Interviewer: What surface does the binder cover?

Designer: A patch of loops and short stretches of strand on a peptidase M15C domain-containing protein from Actinomycetes. All structures and effects on binding here are computed predictions, not laboratory measurements.

Interviewer: The target sequence is: MPPPPSVATVTAAELGTTWRPDCPLGPERLRRVDLNHLGFDGRTHRGAVVVHEELVPQVIEIFEHLYRMGYPIAKMRTVDAYPGADDELSMRDNNTSAFNCRGIPGSKSWSYHAYGRAIDLNPLVNPYIGRSGVVEPANAGPYADRNRIDPGMLHAGDPAVLAFTDRGWEWGGGWRTPKDYQHFEQP

The starting minibinder, 68 residues long, is: EELRFLPGFTKRDLRDVERKYGDEDDPDAFVAKISADFPSPEALAFLREIYERVFAGEDRAEVLAEFR

The two are predicted to dock like this:
Amino acid sequence: MPPPPSVATVTAAELGTTWRPDCPLGPERLRRVDLNHLGFDGRTHRGAVVVHEELVPQVIEIFEHLYRMGYPIAKMRTVDAYPGADDELSMRDNNTSAFNCRGIPGSKSWSYHAYGRAIDLNPLVNPYIGRSGVVEPANAGPYADRNRIDPGMLHAGDPAVLAFTDRGWEWGGGWRTPKDYQHFEQP
Amino acid sequence: EELRFLPGFTKRDLRDVERKYGDEDDPDAFVAKISADFPSPEALAFLREIYERVFAGEDRAEVLAEFR
């Protein structure tokens, strides 16, 4: 019997390298949400994301919906599990993730991931494709062909995409450029 | 003037710029979008140089290879 979703506060120590004192949010505004997900192996797994406290109810609803519909997630580990909270390592491992405190050098702007308001879903099979055609993560080249229909790949109109967009989230796969098939954000 | 990477800026940071500002076909409109968020004239000049060429169809990797 899979356990219900659980929600916990987080400390700076628990966030590890995903958080720094100069981040736009303090840890008190973030929550760890532990969730069930179907794996690519067809089995139930327990994973976690860290998100903005305001988004916890939506995130629970979304991931419970994904689980019930059988949408497979390869793994869902908080990004501190990767050395230096390295986004490339997380994406290469097909890790579904949310909070990671990243700014843009030379700007006042931060990624929505730094606000706990963005989720990257199965990033290996749903790559970022930049205007020039660059594909990230580095091992995602085969998945740039979006005519493929492999488990976990997201396409416009898919029930998994609608689970987010029906709740007001924006999907990066719907952008004209870049195409960011993994990325969902709730500004 | 010689093309130099902005100190501390990485290729991965360009993905974050594109995620936030990249749905734009005109480099002047792109610069206008980002100007309030990038107070450094050096950062704006750096991004304009890259994206004027990318918007014209050049491969980003080839453009970046010209930077030192």

Each variant is compared with the template, the best design so far. What comes of the binder swaps p.Arg12Trp, p.Glu18Leu and p.Glu24Gln?

Designer: Predicted affinity is lower. Two charged residues in helix 1 turn hydrophobic, and a loop loses an acid. Neither the start nor this variant has a reliable placement on the target, so contacts cannot explain it.

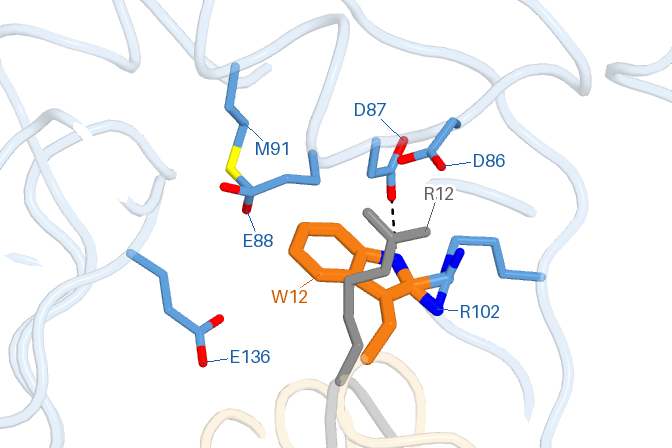
The p.Arg12Trp swap, old side chain gray and new orange, with target residues including Asp87, Arg102 and Glu136 in blue. The close-ups each come from a single predicted structure, whose polar contacts are dashed; the discussion ignores those that don't recur across predictions.

Interviewer: What about p.Phe9Trp?

Designer: It is computed to be unfavorable. A loop aromatic grows larger, but the binding geometry is too uncertain to say why that matters.

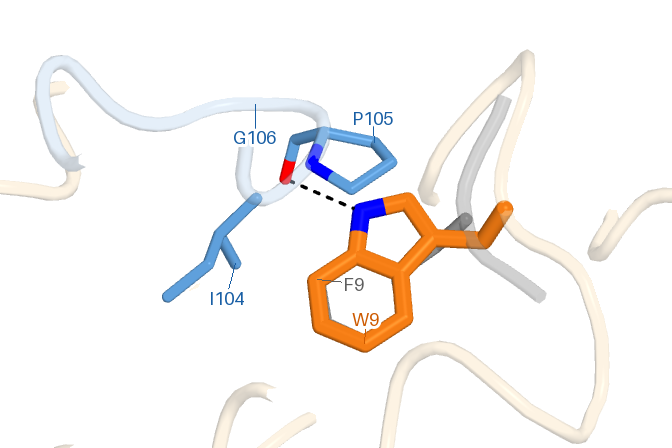
The p.Phe9Trp swap with target Ile104, Pro105 and Gly106.

Interviewer: And p.Glu18Lys with p.Arg19Ser?

Designer: Predicted binding is weaker. One charge in helix 1 is reversed and its neighbor's removed, again with no dependable contacts to interpret.

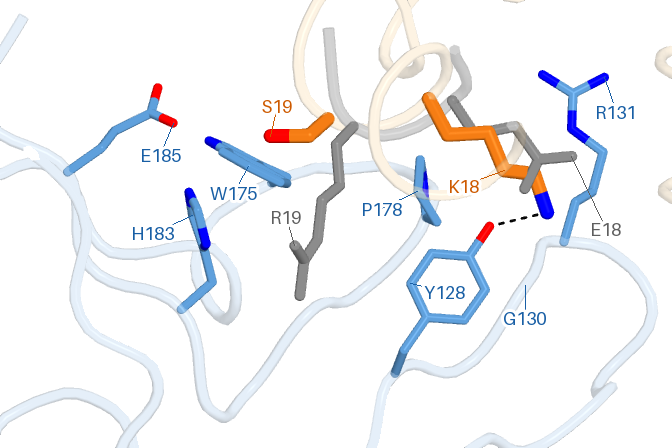
The p.Glu18Lys and p.Arg19Ser swaps with target Tyr128, Arg131 and Trp175.

Interviewer: How do p.Phe38Tyr and p.Val54Leu fare?

Designer: The pair is predicted to be damaging. A loop ring gains a hydroxyl and a helix 3 side chain lengthens, while the binder's position stays unresolved.

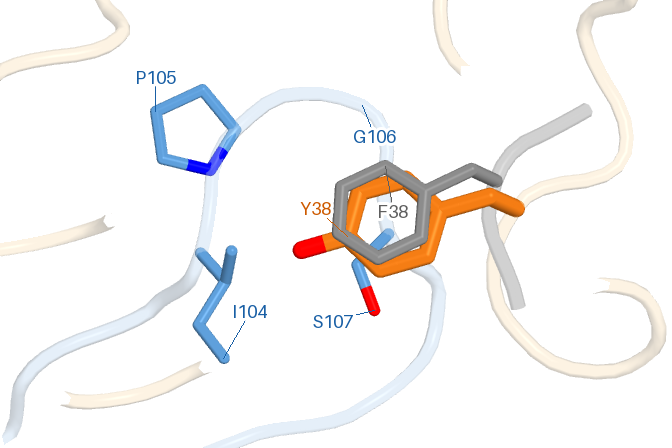
The p.Phe38Tyr swap with target Ile104 through Ser107.

Interviewer: What does p.Asp37Arg do?

Designer: It lowers predicted affinity. A short acid in helix 2 becomes a long base, but no trustworthy interface reveals the cause.

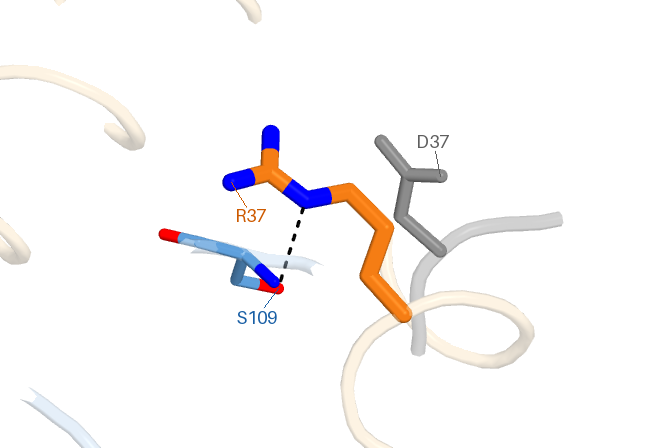
The p.Asp37Arg swap with target Ser109.

Interviewer: And p.Glu24Lys plus p.Phe55His?

Designer: That combination is computed to be unfavorable. It reverses a loop charge and makes a helix 3 ring more polar. Placement remains doubtful.

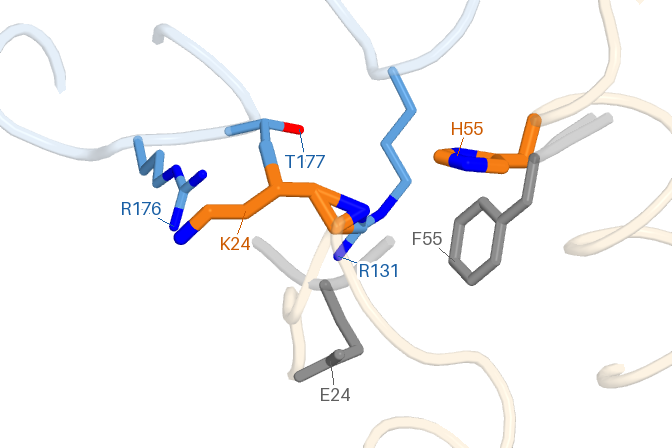
The p.Glu24Lys and p.Phe55His swaps with target Arg131, Arg176 and Thr177, the old binder overlaid on the new pose.

Interviewer: What about p.Lys20Leu, p.Asp25Ala and p.Phe38Tyr?

Designer: Predicted binding is weaker. Helix 1 and a loop each lose a charge alongside the added ring hydroxyl, and there are no reliable contacts to account for it.

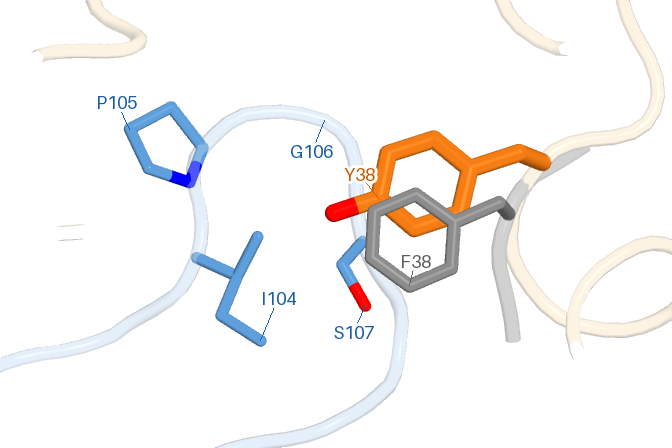
The p.Phe38Tyr swap with target Ile104, Pro105, Gly106 and Ser107.

Interviewer: And p.Asp13Ser with p.Asp37Lys?

Designer: Predicted affinity is lower, so the start remains the template. Helices 1 and 2 each give up an acid, still without a settled interface.

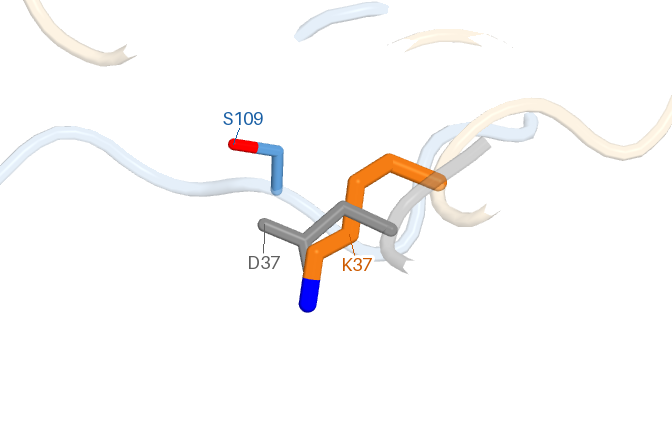
The p.Asp37Lys swap with target Ser109.

Interviewer: What happens with p.Ala56Leu?

Designer: It is predicted to be advantageous and enters the template. The binder now has a credible placement, with Leu56 in helix 3 resting against target Arg131. Arginine has a hydrocarbon stem beneath its charge, and leucine plausibly reaches it better than alanine can.

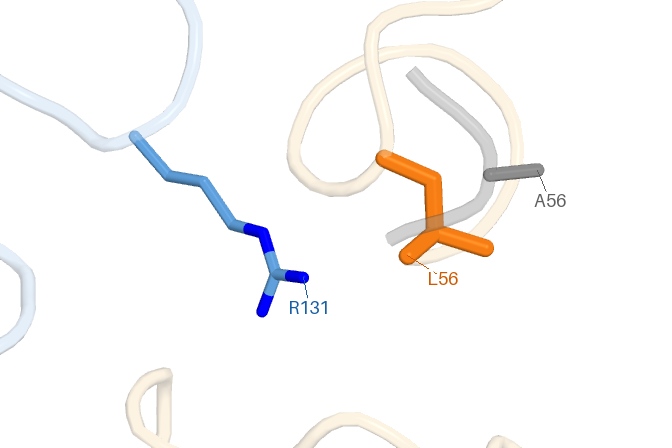
The p.Ala56Leu swap with target Arg131.

Interviewer: On that template, how does p.Gly22Leu do?

Designer: Predicted binding is far weaker. The binder's loop residue Gly22 only grazes target Arg131 and Thr177, yet with leucine the placement becomes uncertain. The loop may need a backbone shape that glycine allows, or lack room for a bulky side chain.

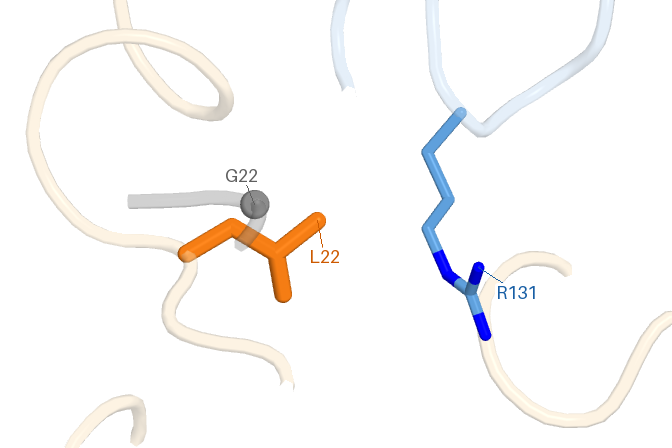
The p.Gly22Leu swap with target Arg131.

Interviewer: What about p.Asp13Ser, p.Glu24Trp and p.Phe38Ile?

Designer: Together they are predicted to be severely damaging. In the template, binder Asp13 lies against target Pro105, binder Glu24 hydrogen bonds through its backbone to target Arg131, and binder Phe38 covers target Ile104, Gly106 and Ser107. The variant has no dependable placement. Branched isoleucine may cover that loop less well than a flat ring, but the swaps cannot be separated.

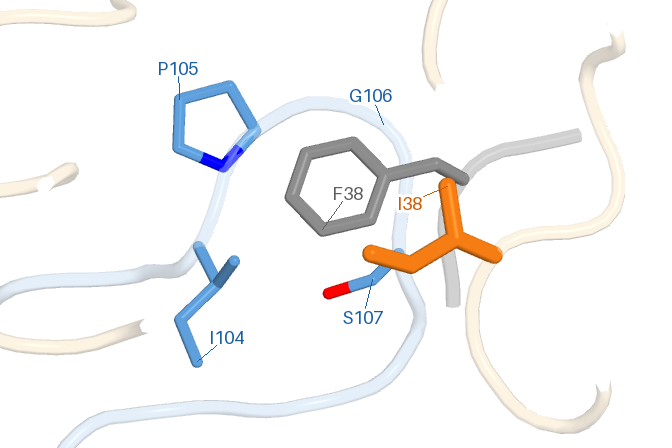
The p.Phe38Ile swap with target Ile104 through Ser107.

Interviewer: And p.Glu18Gln with p.Arg60Tyr?

Designer: Predicted affinity is lower. Binder Glu18 hydrogen bonds to target Tyr128 and the Arg131 backbone while nestling against Gly130 and Pro178. Binder Arg60, in helix 4, bonds to the backbone of target Ser132. The new contacts are uncertain. Neutral glutamine may accept hydrogen bonds less well than glutamate, though the tyrosine could also be responsible.

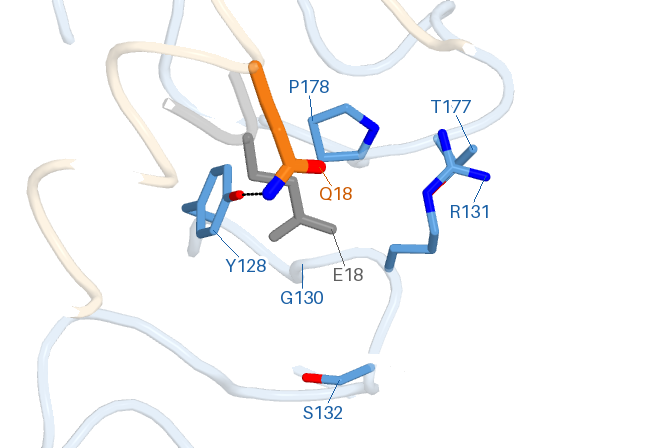
The p.Glu18Gln swap with target Tyr128, Gly130, Arg131 and Pro178.

Interviewer: How about p.Asp16Gln, p.Glu18Arg and p.Phe38Met?

Designer: The set is computed to be highly unfavorable, and the binder is no longer reliably placed. It removes the Asp16 charge that pairs with target Arg102, the hydrogen-bonding carboxylate of Glu18, and the Phe38 ring. Trading acids for neutral or positive groups near target arginines probably hurts, but no single swap can be blamed.

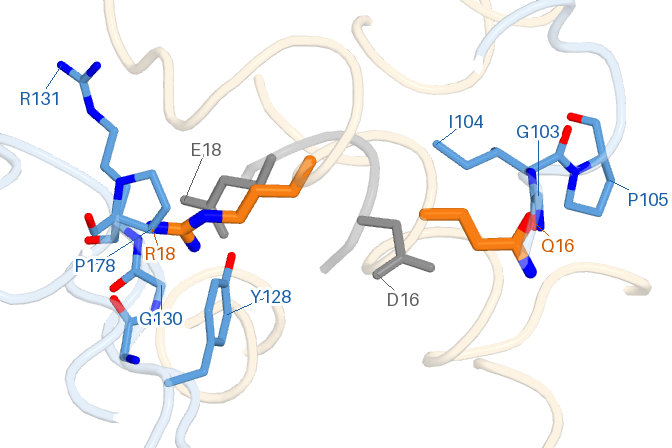
The p.Asp16Gln and p.Glu18Arg swaps, overlaid on the earlier pose, with target Ile104, Tyr128 and Arg131.

Interviewer: What comes of p.Phe9Trp, p.Arg15Phe and p.Arg60Ser?

Designer: Predicted binding is far stronger, and all three join the template. In helix 1, binder Arg15 forms salt bridges with target Asp87 and Glu136 but sits close to the positive Arg102. Its replacement, Phe15, keeps the packing against target Tyr128 and Glu136 and adds Val134, perhaps exchanging repulsion for nonpolar contact.

Binder Trp9 reaches target Pro105 as well as the Ile104 that phenylalanine touches. That swap alone is computed to be unfavorable in the starting design, so it either depends on context or is carried by its partners. Binder Ser60 gives up arginine's hydrogen bond and only brushes target Ser132 and Val134. Elsewhere, binder Arg12 gains a salt bridge to target Glu136, binder Asp16 settles against target Arg102, and binder Arg19 leaves target Trp175.

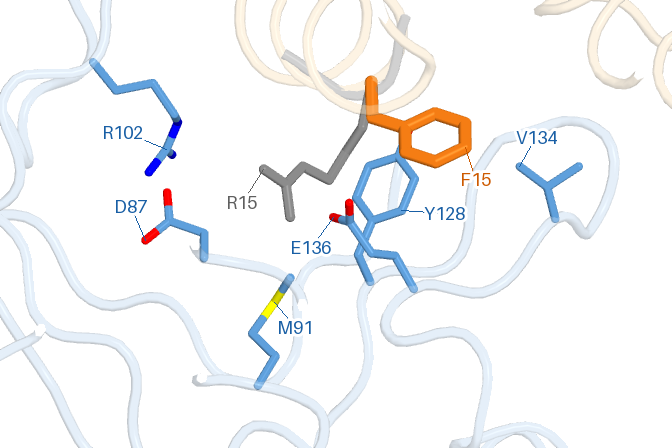
The p.Arg15Phe swap with target Arg102, Tyr128, Val134 and Glu136.

Interviewer: And p.Arg12Ser with p.Asp16Glu?

Designer: Predicted affinity is higher, and both are carried forward. Binder Arg12 pairs with target Asp87 and Glu136 but also lies near Arg102, whereas Ser12 simply hydrogen bonds to Glu136. Binder Glu16 keeps aspartate's contact with target Ile104 but loses the salt bridge to Arg102, and binder Lys20 gains a hydrogen bond to the backbone of target Trp110. Relief from repulsion may outweigh the lost salt bridges, though neither swap appears alone.

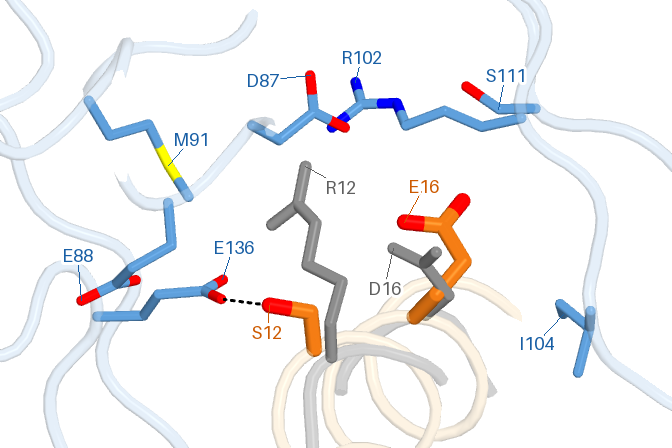
The p.Arg12Ser and p.Asp16Glu swaps with target Asp87, Arg102, Ile104 and Glu136.

Interviewer: What about p.Glu18Gln, p.Gly22Leu and p.Asp37His?

Designer: Predicted affinity is much lower, so the template stands. The swaps alter the hydrogen-bonding Glu18, the loop glycine, and Asp37, which touches target Ser109, and no reliable placement survives. The glycine swap might suffice, given its large predicted cost alone on an earlier template.

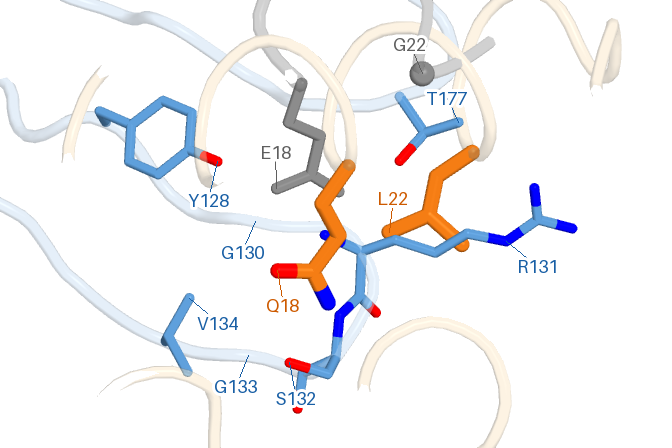
The p.Glu18Gln and p.Gly22Leu swaps, overlaid on the earlier pose, with target Tyr128, Arg131 and Thr177.

Interviewer: Which design is best overall?

Designer: The one carrying p.Phe9Trp, p.Arg12Ser, p.Arg15Phe, p.Asp16Glu, p.Ala56Leu and p.Arg60Ser. Its predicted binding is far stronger than the start's, and its interface is modelled with confidence. Its sequence is: EELRFLPGWTKSDLFEVERKYGDEDDPDAFVAKISADFPSPEALAFLREIYERVFLGEDSAEVLAEFR

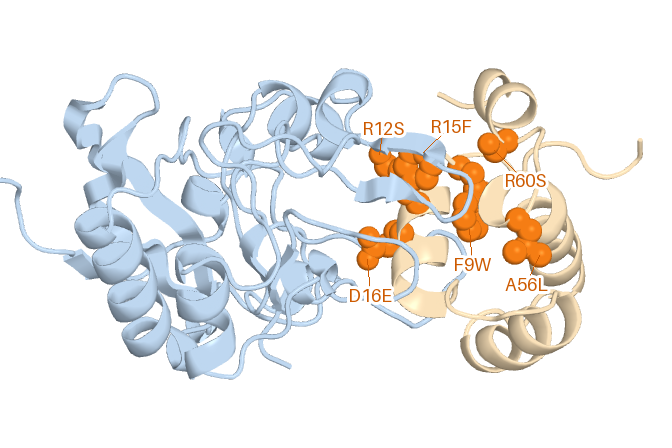
The whole final complex, target pale blue and binder pale orange, with side chains that differ from the start as orange spheres.

Interviewer: So what does this target want from a binder?

Designer: The predictions favor nonpolar packing combined with well-placed polar groups. Leucine at binder position 56, against target Arg131, is the only gain isolated to one swap. The favored design also has aromatics at 15, against target Tyr128 and Val134, and at 9 and 38, on the target's Ile104 loop.

Helix 1 carries much of the polar interface, with a small hydroxyl at 12 for target Glu136, glutamate at 18 for target Tyr128 and the Arg131 backbone, and arginine at 19 for target Glu136 and Asp180. In the following loop, binder Asp23 and Asp25 pair with target Arg176, and Asp25 also with Arg131.

The predictions argue against leucine in place of binder Gly22 and, from combined swaps only, against replacing Glu18 or Phe38. They also suggest avoiding arginine at 12 and 15, where salt bridges to the target's acids come with a positive neighbor, Arg102.